# Tuning a minibinder against an acyl-CoA thioesterase

The target is an acyl-CoA thioesterase from Alphaproteobacteria.

Target sequence: MFTTCRTVRIEWGDCDPAGIVFYPRYFEMFDHSTVLLIEQALGMRKHKIYEHYGSGGWPSVETQAHFHLPIRFGDDVEIETAITTLGRSSFSLQHRLTLDGALAVEANETRVWVVRDPSRPYGLRAQAMPEDVVAHFSGR

Starting binder: SRLEELLEEFERRFRRLIDSVDDDSDLFEIFQEFQRMVNELMREVFGDDGDDDDLDERVDLMMALREQIRELIEALEEIMERARRNQ

Structure prediction before any mutation:
């Protein structure tokens, strides 16, 4: 299954006034890592993925997170993101954020491949992933 | 409805968490507790493995819940920031 890793320097914009990472920022970091994973797996930028596949995105429909260590301004963290399960219209991801080799945050989520559908309350409808997307996500 | 009952229970628990915050509170521990509450809500609302027939509804529901949860997170942060400034 496809995996990515990146290093992130924690900046003041990521933190509350006490210098501790602002809680929602973690999920923005994980969203960004998800986009990078998908871009690397498919070999194209997000806007090209939307254009090529007619995609409406990949919203999350299941999430769980555990916080083990606080992260502060100036920390360098590693974020590893991996696809753990592939469904027909969905795929699951695990994020692991480490500080100096210690697990600080872990999160699991399931995302759905969607298209635009104005008849839905939020304009999105699940669609089966294209076969080549499934192949790339599985690591081929 | 079952969803309404779950959200009312979540809000009551959130209020207790808010009431527990003071100038000695550890911000990280408060966010750990809030995340545990969110994990429980997600499990109760979405259940175990759903079938593919529910994905459209799950997308709509998650979009709605994220809006509500984000507002509560912002309220909690503001309260904790005020507590720290008064130290």
């Amino acid at each position: 299954m496809f995996t990515t890793c990146r290093t992130v320097r924690i900046e003041w914009g990521d933190c509350d006034p006490a210098g501790i990472v602002f809680y929602p920022r973690y999920f923005e970091m994980f969203d960004h890592s998800t986009v990078l994973l998908i871009e690397q797996a498919l070999g194209m930028r997000k806007h090209k993925i939307y254009e090529h596949y007619g995609s409406g995105g990949w919203p999350s429909v299941e999430t769980q997170a555990h916080f083990h260590l606080p992260i502060r301004f100036g920390d360098d963290v590693e974020i590893e993101t991996a696809i753990t399960t592939l469904g027909r219209s969905s795929f699951s991801l695990q994020h692991r954020l480490t500080l100096d080799g210690a697990l600080a945050v872990e999160a699991n989520e399931t995302r759905v491949w969607v298209v635009r559908d104005p008849s839905r309350p939020y304009g999105l409808r699940a669609q089966a992933m294209p076969e080549d997307v499934v192949a790339h996500f599985s690591g081929r | 409805s079952r969803l309404e009952e779950l959200l009312e229970e979540f809000e009551r628990r959130f209020r207790r968490l808010i009431d527990s915050v003071d100038d000695d509170s550890d911000l990280f521990e408060i966010f750990q507790e809030f995340q545990r509450m969110v994990n429980e809500l997600m499990r109760e609302v979405f259940g175990d493995d759903g079938d593919d027939d529910d994905l459209d509804e799950r997308v709509d529901l998650m979009m709605a819940l994220r809006e509500q949860i984000r507002e509560l997170i912002e309220a909690l942060e503001e309260i904790m920031e005020r507590a720290r400034r008064n130290q």

All structures and effects below come from a structure prediction model, and real binding may differ.

## Design 1: Val59Glu

Val59Glu is predicted to weaken binding sharply. In the starting binder, Val59 on helix 3 nestles against the target's Val61, Val112 and Leu124. With glutamate there, the model cannot place the binder reliably, probably because burying a charge among hydrophobic side chains is costly. The starting design remains the running best.

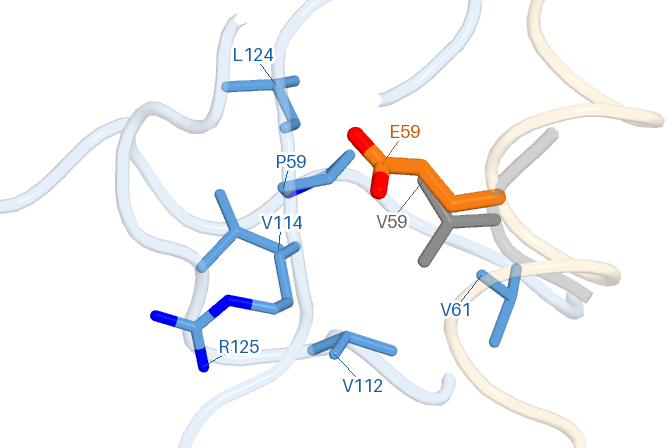
Val59Glu near target Val61, Val112 and Leu124, with the old side chain in gray, the new one in orange and target residues in blue. Only one of the repeated predictions is pictured each time, with dashes for its possible hydrogen bonds; the discussion ignores those that don't recur across predictions.

## Design 2: Phe46Tyr

With Phe46Tyr, predicted affinity is essentially unchanged. The helix 2 phenylalanine only grazes the target's Val61, and tyrosine finds no lasting partner. Some contacts rearrange elsewhere, but the added hydroxyl seems to have little to do at this edge of the interface. The substitution is not kept.

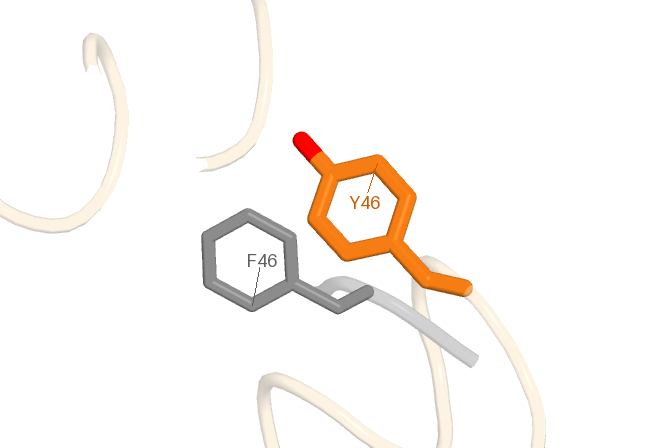
Phe46Tyr, with the old binder overlaid on the new pose and no target residue near enough to show.

## Design 3: Phe28Leu, Asp60Ile and Ile73Leu

Together, Phe28Leu, Asp60Ile and Ile73Leu leave predicted affinity about level. The binder shifts, and its residue 28 trades the target's Phe67–Pro70 stretch for Tyr23. Ile60 still lies against target Pro121 and Tyr122 but cannot form aspartate's salt bridge with Arg120, which the binder's Asp56 picks up. Leu73 keeps isoleucine's contact with target Pro24. This combination is set aside.

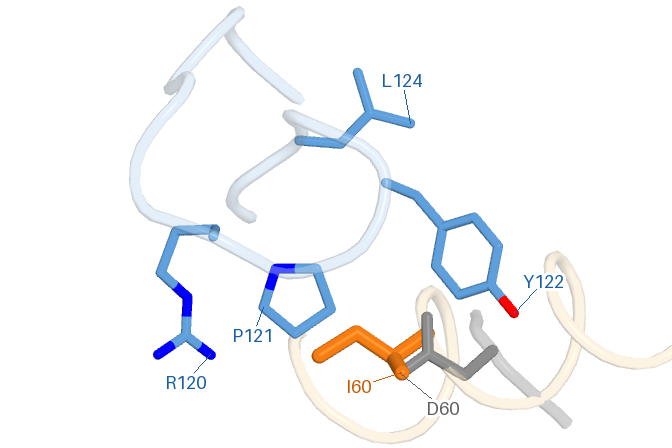
Asp60Ile beside target Arg120, Pro121, Tyr122 and Leu124.

## Design 4: Phe28Leu

Phe28Leu alone is predicted to strengthen binding. On helix 2, the smaller side chain again leaves the target's Phe67, His68, Leu69 and Pro70 for Tyr23. Nearby, binder Leu27 reaches target Phe22, and binder Phe31 gains target Pro24 and Phe27.

Although a few other contacts disappear, leucine may let the helix settle better against this aromatic patch. The result also suggests that Asp60Ile, Ile73Leu or both offset the benefit in design 3. This becomes the running best.

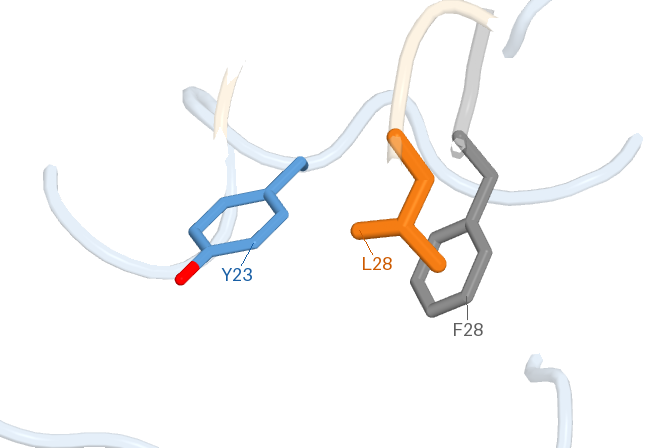
Phe28Leu beside target Tyr23, with the old binder overlaid on the new pose.

## Design 5: Phe31Gln, Met62Ala and Ala83Gln

Predicted affinity is lower with Phe31Gln, Met62Ala and Ala83Gln. Residue 31 keeps target Pro24 but exchanges Phe27 for Tyr23. Ala62 still meets target Val61, with less side chain to offer, while Gln83 only brushes the Pro17 that alanine rested against. Losing hydrophobic surface is a plausible cause, though no single substitution can be blamed. All three are dropped.

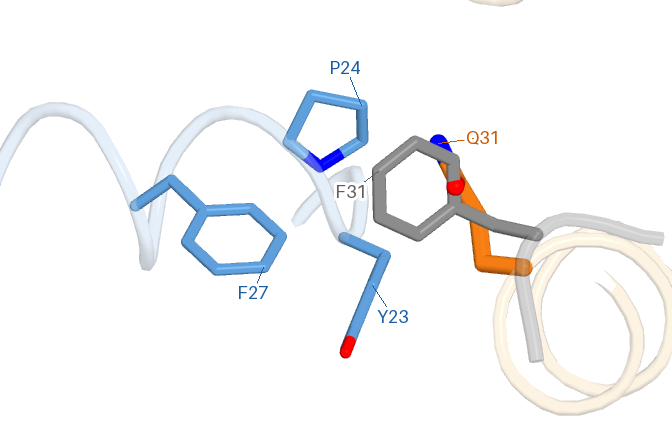
Phe31Gln with target Tyr23, Pro24 and Phe27.

## Design 6: Asn39Val, Asp56Leu and Met63Phe

Combining Asn39Val, Asp56Leu and Met63Phe gives much lower predicted affinity. Residue 39 loses its faint contact with target Thr63. Leu56 lies along target Arg120 and Arg125 but gives up aspartate's hydrogen bond to the Ala126 backbone. Phe63 adds target Pro59 to methionine's partners, Tyr122 and Leu124. The missing hydrogen bond or crowding by the ring could be responsible, and the running best stands.

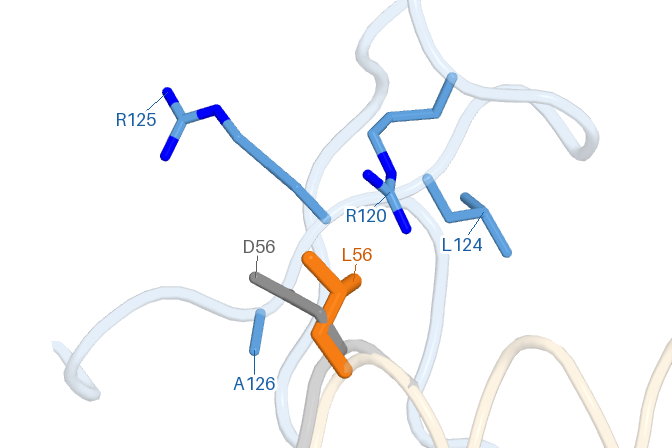
Asp56Leu among target Arg120, Leu124, Arg125 and Ala126.

## Design 7: Asp24Ile, Leu27Phe and Asp52Glu

Asp24Ile, Leu27Phe and Asp52Glu together are predicted to strengthen binding. On helix 2, Asp24 had no stable partner, whereas isoleucine rests against the target's Asp16 and Pro17. The binder's new Phe27 keeps target Phe22 and adds Tyr23.

In the loop before helix 3, Asp52 hardly reached the target. Glutamate, one carbon longer, lies against target Gly87 and Arg88 and hydrogen-bonds to the backbone of Arg88, Ser89 and Ser90, as well as to the Ser90 side chain. Loop backbone NH groups are good partners for a carboxylate. Binder Gln35 also gains a hydrogen bond to the target's Ala65 backbone.

The credit cannot be divided among the substitutions, and all three join Phe28Leu in the running best.

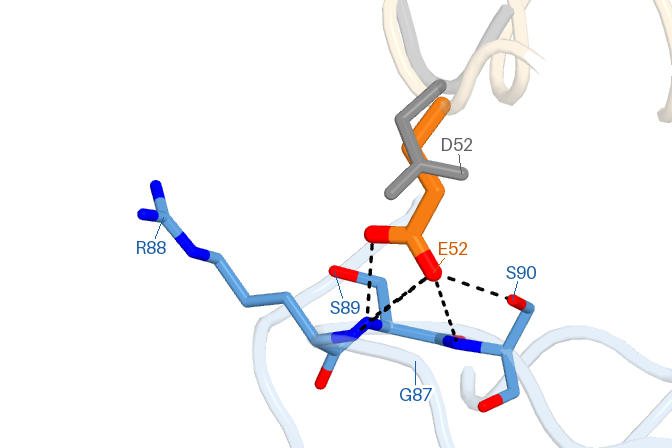
Asp52Glu at the target loop of Gly87, Arg88, Ser89 and Ser90.

## Design 8: Val59Ile

Val59Ile makes little difference to predicted affinity. Valine contacts target Pro59, Val61, Val112 and Leu124, while isoleucine keeps Val112 and reaches Ala126. The site appears to tolerate a slightly larger hydrophobic group far better than glutamate's charge, but without rewarding it. Valine stays.

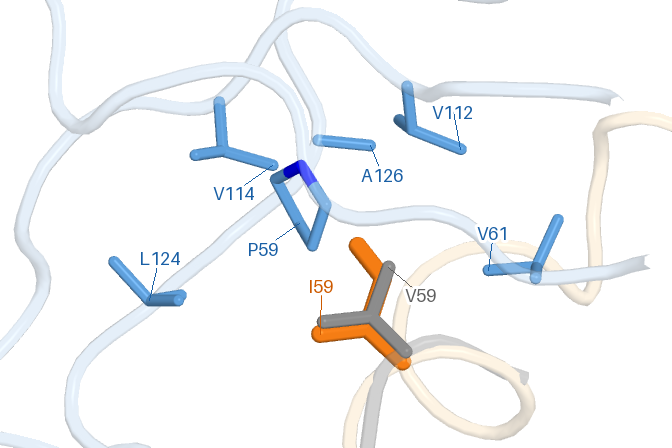
Val59Ile near target Pro59, Val61, Val112, Leu124 and Ala126.

## Design 9: Phe31Trp, Asp56Asn and Val59Ile

The trio of Phe31Trp, Asp56Asn and Val59Ile is predicted to weaken binding. Trp31 spreads from target Tyr23 onto Pro24 and Phe27, Asn56 preserves the hydrogen bond to Ala126, and Ile59 meets Val112, Leu124 and Ala126. Elsewhere, binder Gln35 and Glu52 lose their bonds to the target backbone at Ala65 and Ser90. Since Val59Ile was neutral alone, the other substitutions are likelier causes. None is kept.

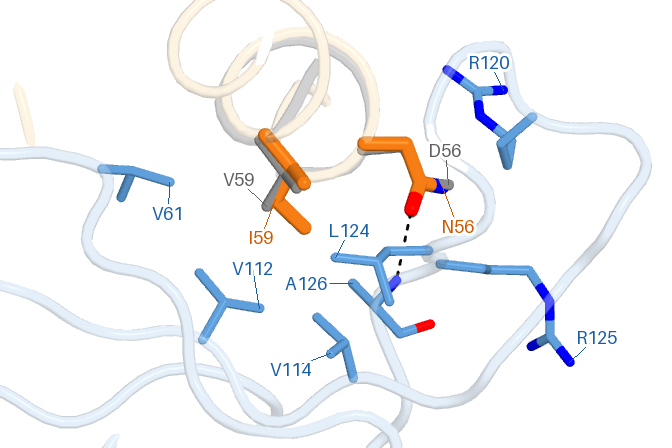
Val59Ile and Asp56Asn near target Val112, Arg120, Leu124, Arg125 and Ala126.

## Design 10: Phe31Trp

On its own, Phe31Trp lowers predicted affinity. Tryptophan contacts target Pro24 and Phe27 in place of Tyr23. Binder Phe27 also loses Tyr23, and binder Ile24 loses Asp16. The larger ring may disturb how helix 2 sits, which could account for the drop in design 9 too. Phenylalanine is retained.

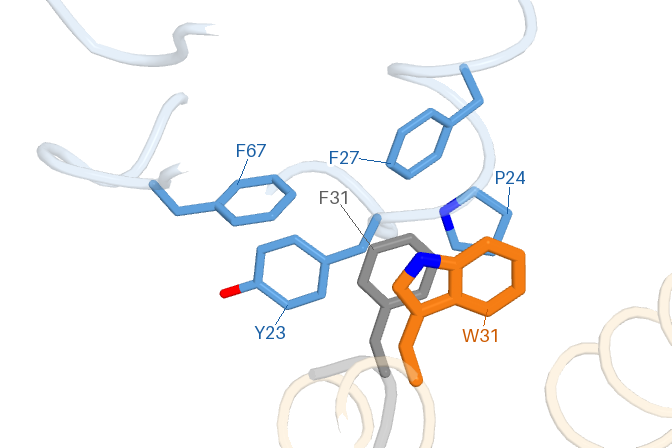
Phe31Trp with target Tyr23, Pro24, Phe27 and Phe67.

## Design 11: Gly50Ile

Predicted affinity holds steady with Gly50Ile. This loop glycine had no regular partner, and isoleucine reaches target Glu62 and Thr110. Binder Asp53 gains a salt bridge with target Arg88, but Gln35 and Glu52 each lose a bond to the target backbone. Gains and losses may cancel, and glycine stays.

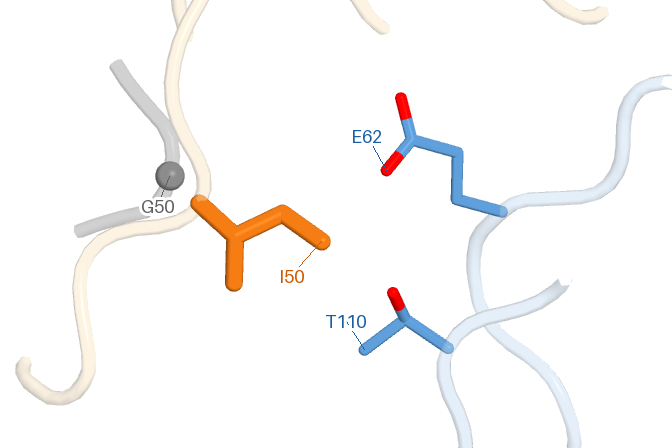
Gly50Ile beside target Glu62 and Thr110.

## Design 12: Glu11Arg

Glu11Arg has no appreciable effect on predicted affinity. Neither side chain at this helix 1 position engages the target, which probably explains why reversing the charge matters so little. The running best is unchanged.

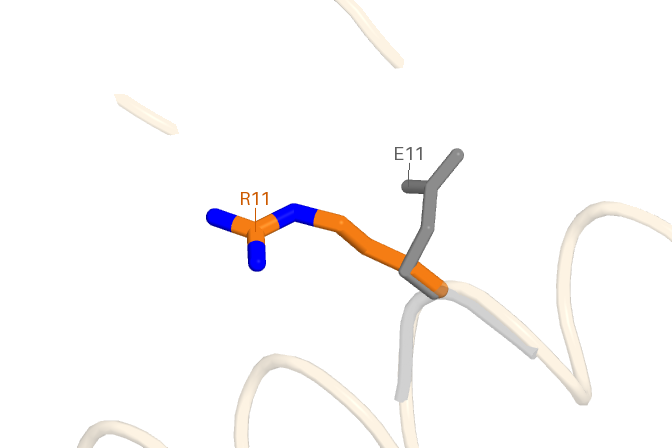
Glu11Arg, with no target residue near enough to show.

## Design 13: Leu76Ile

With Leu76Ile, binding is predicted to stay much the same. Both isomers sit against target Phe22 from helix 3. The binder's Phe27 loses Phe22 and Tyr23, while its Phe31 picks up Phe22, so the hydrophobic packing seems merely redistributed. Leucine is kept.

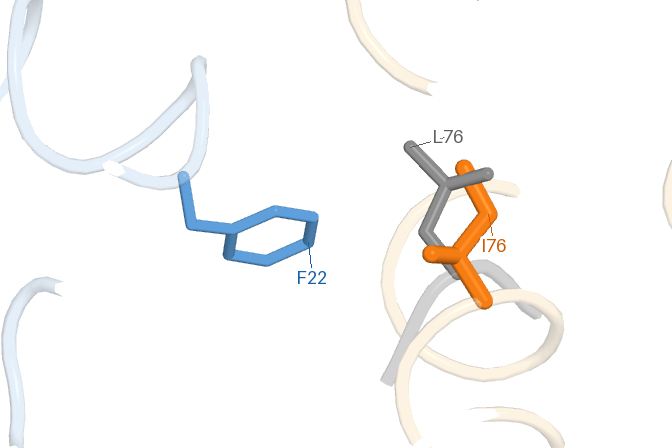
Leu76Ile against target Phe22.

## Design 14: Asp56Asn, Met63Phe and Met80Ser

Predicted affinity falls with Asp56Asn, Met63Phe and Met80Ser. Asn56 retains aspartate's contacts with target Arg120 and Ala126, though without the charge. Phe63 again adds target Pro59, and as in design 6, binder Val59 loses target Leu124, hinting at crowding. Met80 covered target Asp16, Pro17 and Phe22, whereas serine only skims the first two. Any of these could contribute, and the set is dropped.

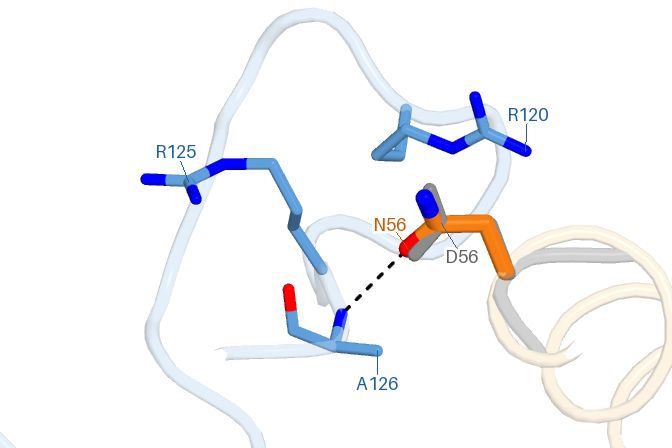
Asp56Asn near target Arg120, Arg125 and Ala126.

## Design 15: Ile24Gln, Asn39Gln and Met80Ala

Ile24Gln, Asn39Gln and Met80Ala are jointly predicted to weaken binding. Gln24 loses isoleucine's hold on target Asp16 and Pro17, and Ala80 retains only a trace of methionine's contact with Pro17. Residue 39 stays marginal near target Thr63. Uncovering the surface around Pro17 is a likely explanation, consistent with design 14. The running best stands.

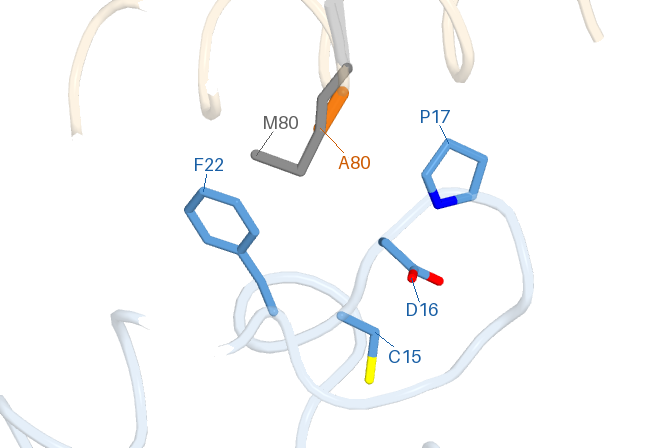
Met80Ala near target Cys15, Asp16, Pro17 and Phe22.

## Design 16: Glu57Thr

Glu57Thr lowers predicted affinity. Both residues only brush target Arg120, so direct contacts do not explain the drop, although binder Gln35 and Glu52 again lose bonds to the target backbone. Threonine may suit helix 3 less well, or the negative charge may help near the arginine. Glutamate stays.

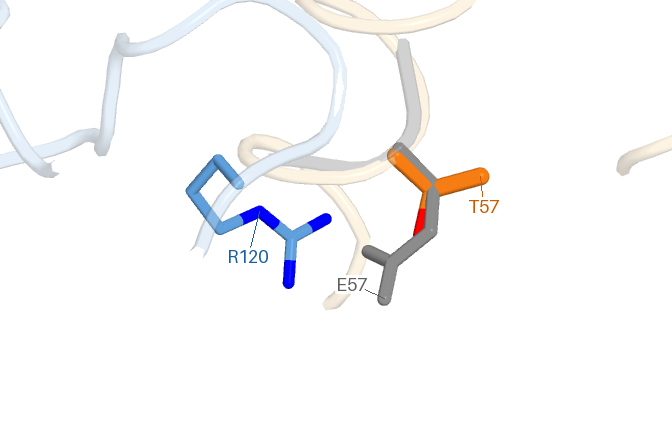
Glu57Thr near target Arg120.

## Design 17: Arg58Asn

Predicted affinity is far lower with Arg58Asn. Arginine's long side chain lies against target Val61, and asparagine makes no lasting contact. Over on helix 2, binder Phe27 loses target Phe22 and Tyr23, and binder Leu28 loses Phe67. Such distant changes suggest that Arg58 helps seat the whole binder, and it is retained.

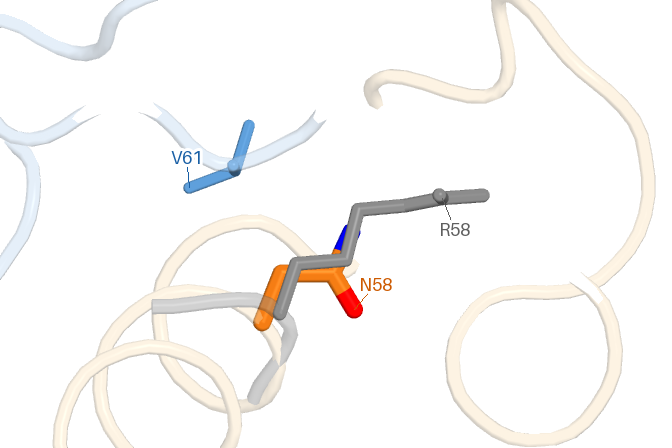
Arg58Asn beside target Val61.

## Design 18: Phe31Val, Leu55Phe and Ile73Tyr

Introducing Phe31Val, Leu55Phe and Ile73Tyr is predicted to weaken binding. Residue 31 swaps target Tyr23 for Phe27, and Tyr73 keeps target Pro24. Phe55 holds target Val112 but trades Ser89 for Val61 and Ser90, while the nearby binder Glu52 loses part of its grip on that loop. The individual effects cannot be separated, and none is carried forward.

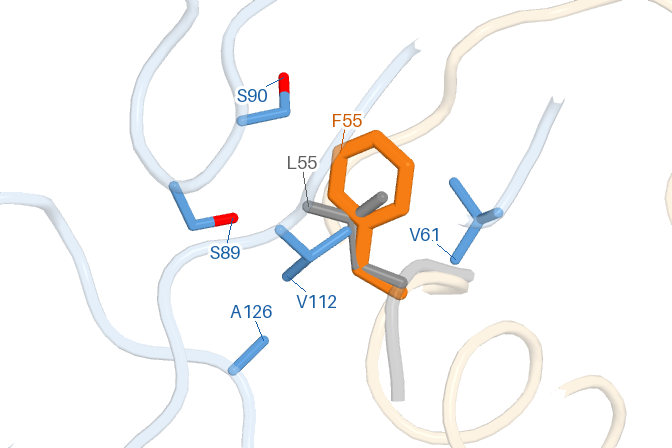
Leu55Phe among target Val61, Ser89, Ser90, Val112 and Ala126.

## The final design

The overall best is design 7, carrying Asp24Ile, Leu27Phe, Phe28Leu and Asp52Glu. Its predicted affinity is much higher than the starting binder's, and its interface is modelled with confidence.

Final binder: SRLEELLEEFERRFRRLIDSVDDISDFLEIFQEFQRMVNELMREVFGDDGDEDDLDERVDLMMALREQIRELIEALEEIMERARRNQ

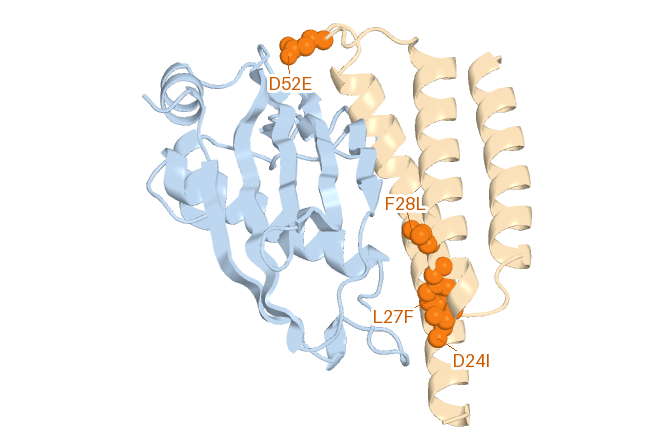
The final complex, with the target in pale blue, the binder in pale orange and side chains that differ from the start as orange spheres.

## What this target wants

The predictions favor hydrophobic cover over the target's Pro17, Phe22, Tyr23 and Pro24, supplied by binder Ile24, Phe27, Leu28, Phe31, Ile73, Leu76 and Met80. Size matters here: leucine does better than phenylalanine at 28, and phenylalanine better than tryptophan at 31. Designs that shortened Met80 fared worse, though always alongside other substitutions.

Around the target's Val61, Val112 and Leu124, they favor valine or isoleucine at binder position 59, flanked by Leu55, Met63 and the long side chain of Arg58. Polar anchors complete the modelled interface: binder Glu52 at the target's Arg88–Ser90 loop, Asp56 at the Ala126 backbone and Asp60 at Arg120.

The clearest things to avoid are glutamate at binder position 59 and asparagine at 58, followed by tryptophan at 31 and threonine at 57. Extra contacts alone, as with isoleucine at 50, do not guarantee higher predicted affinity.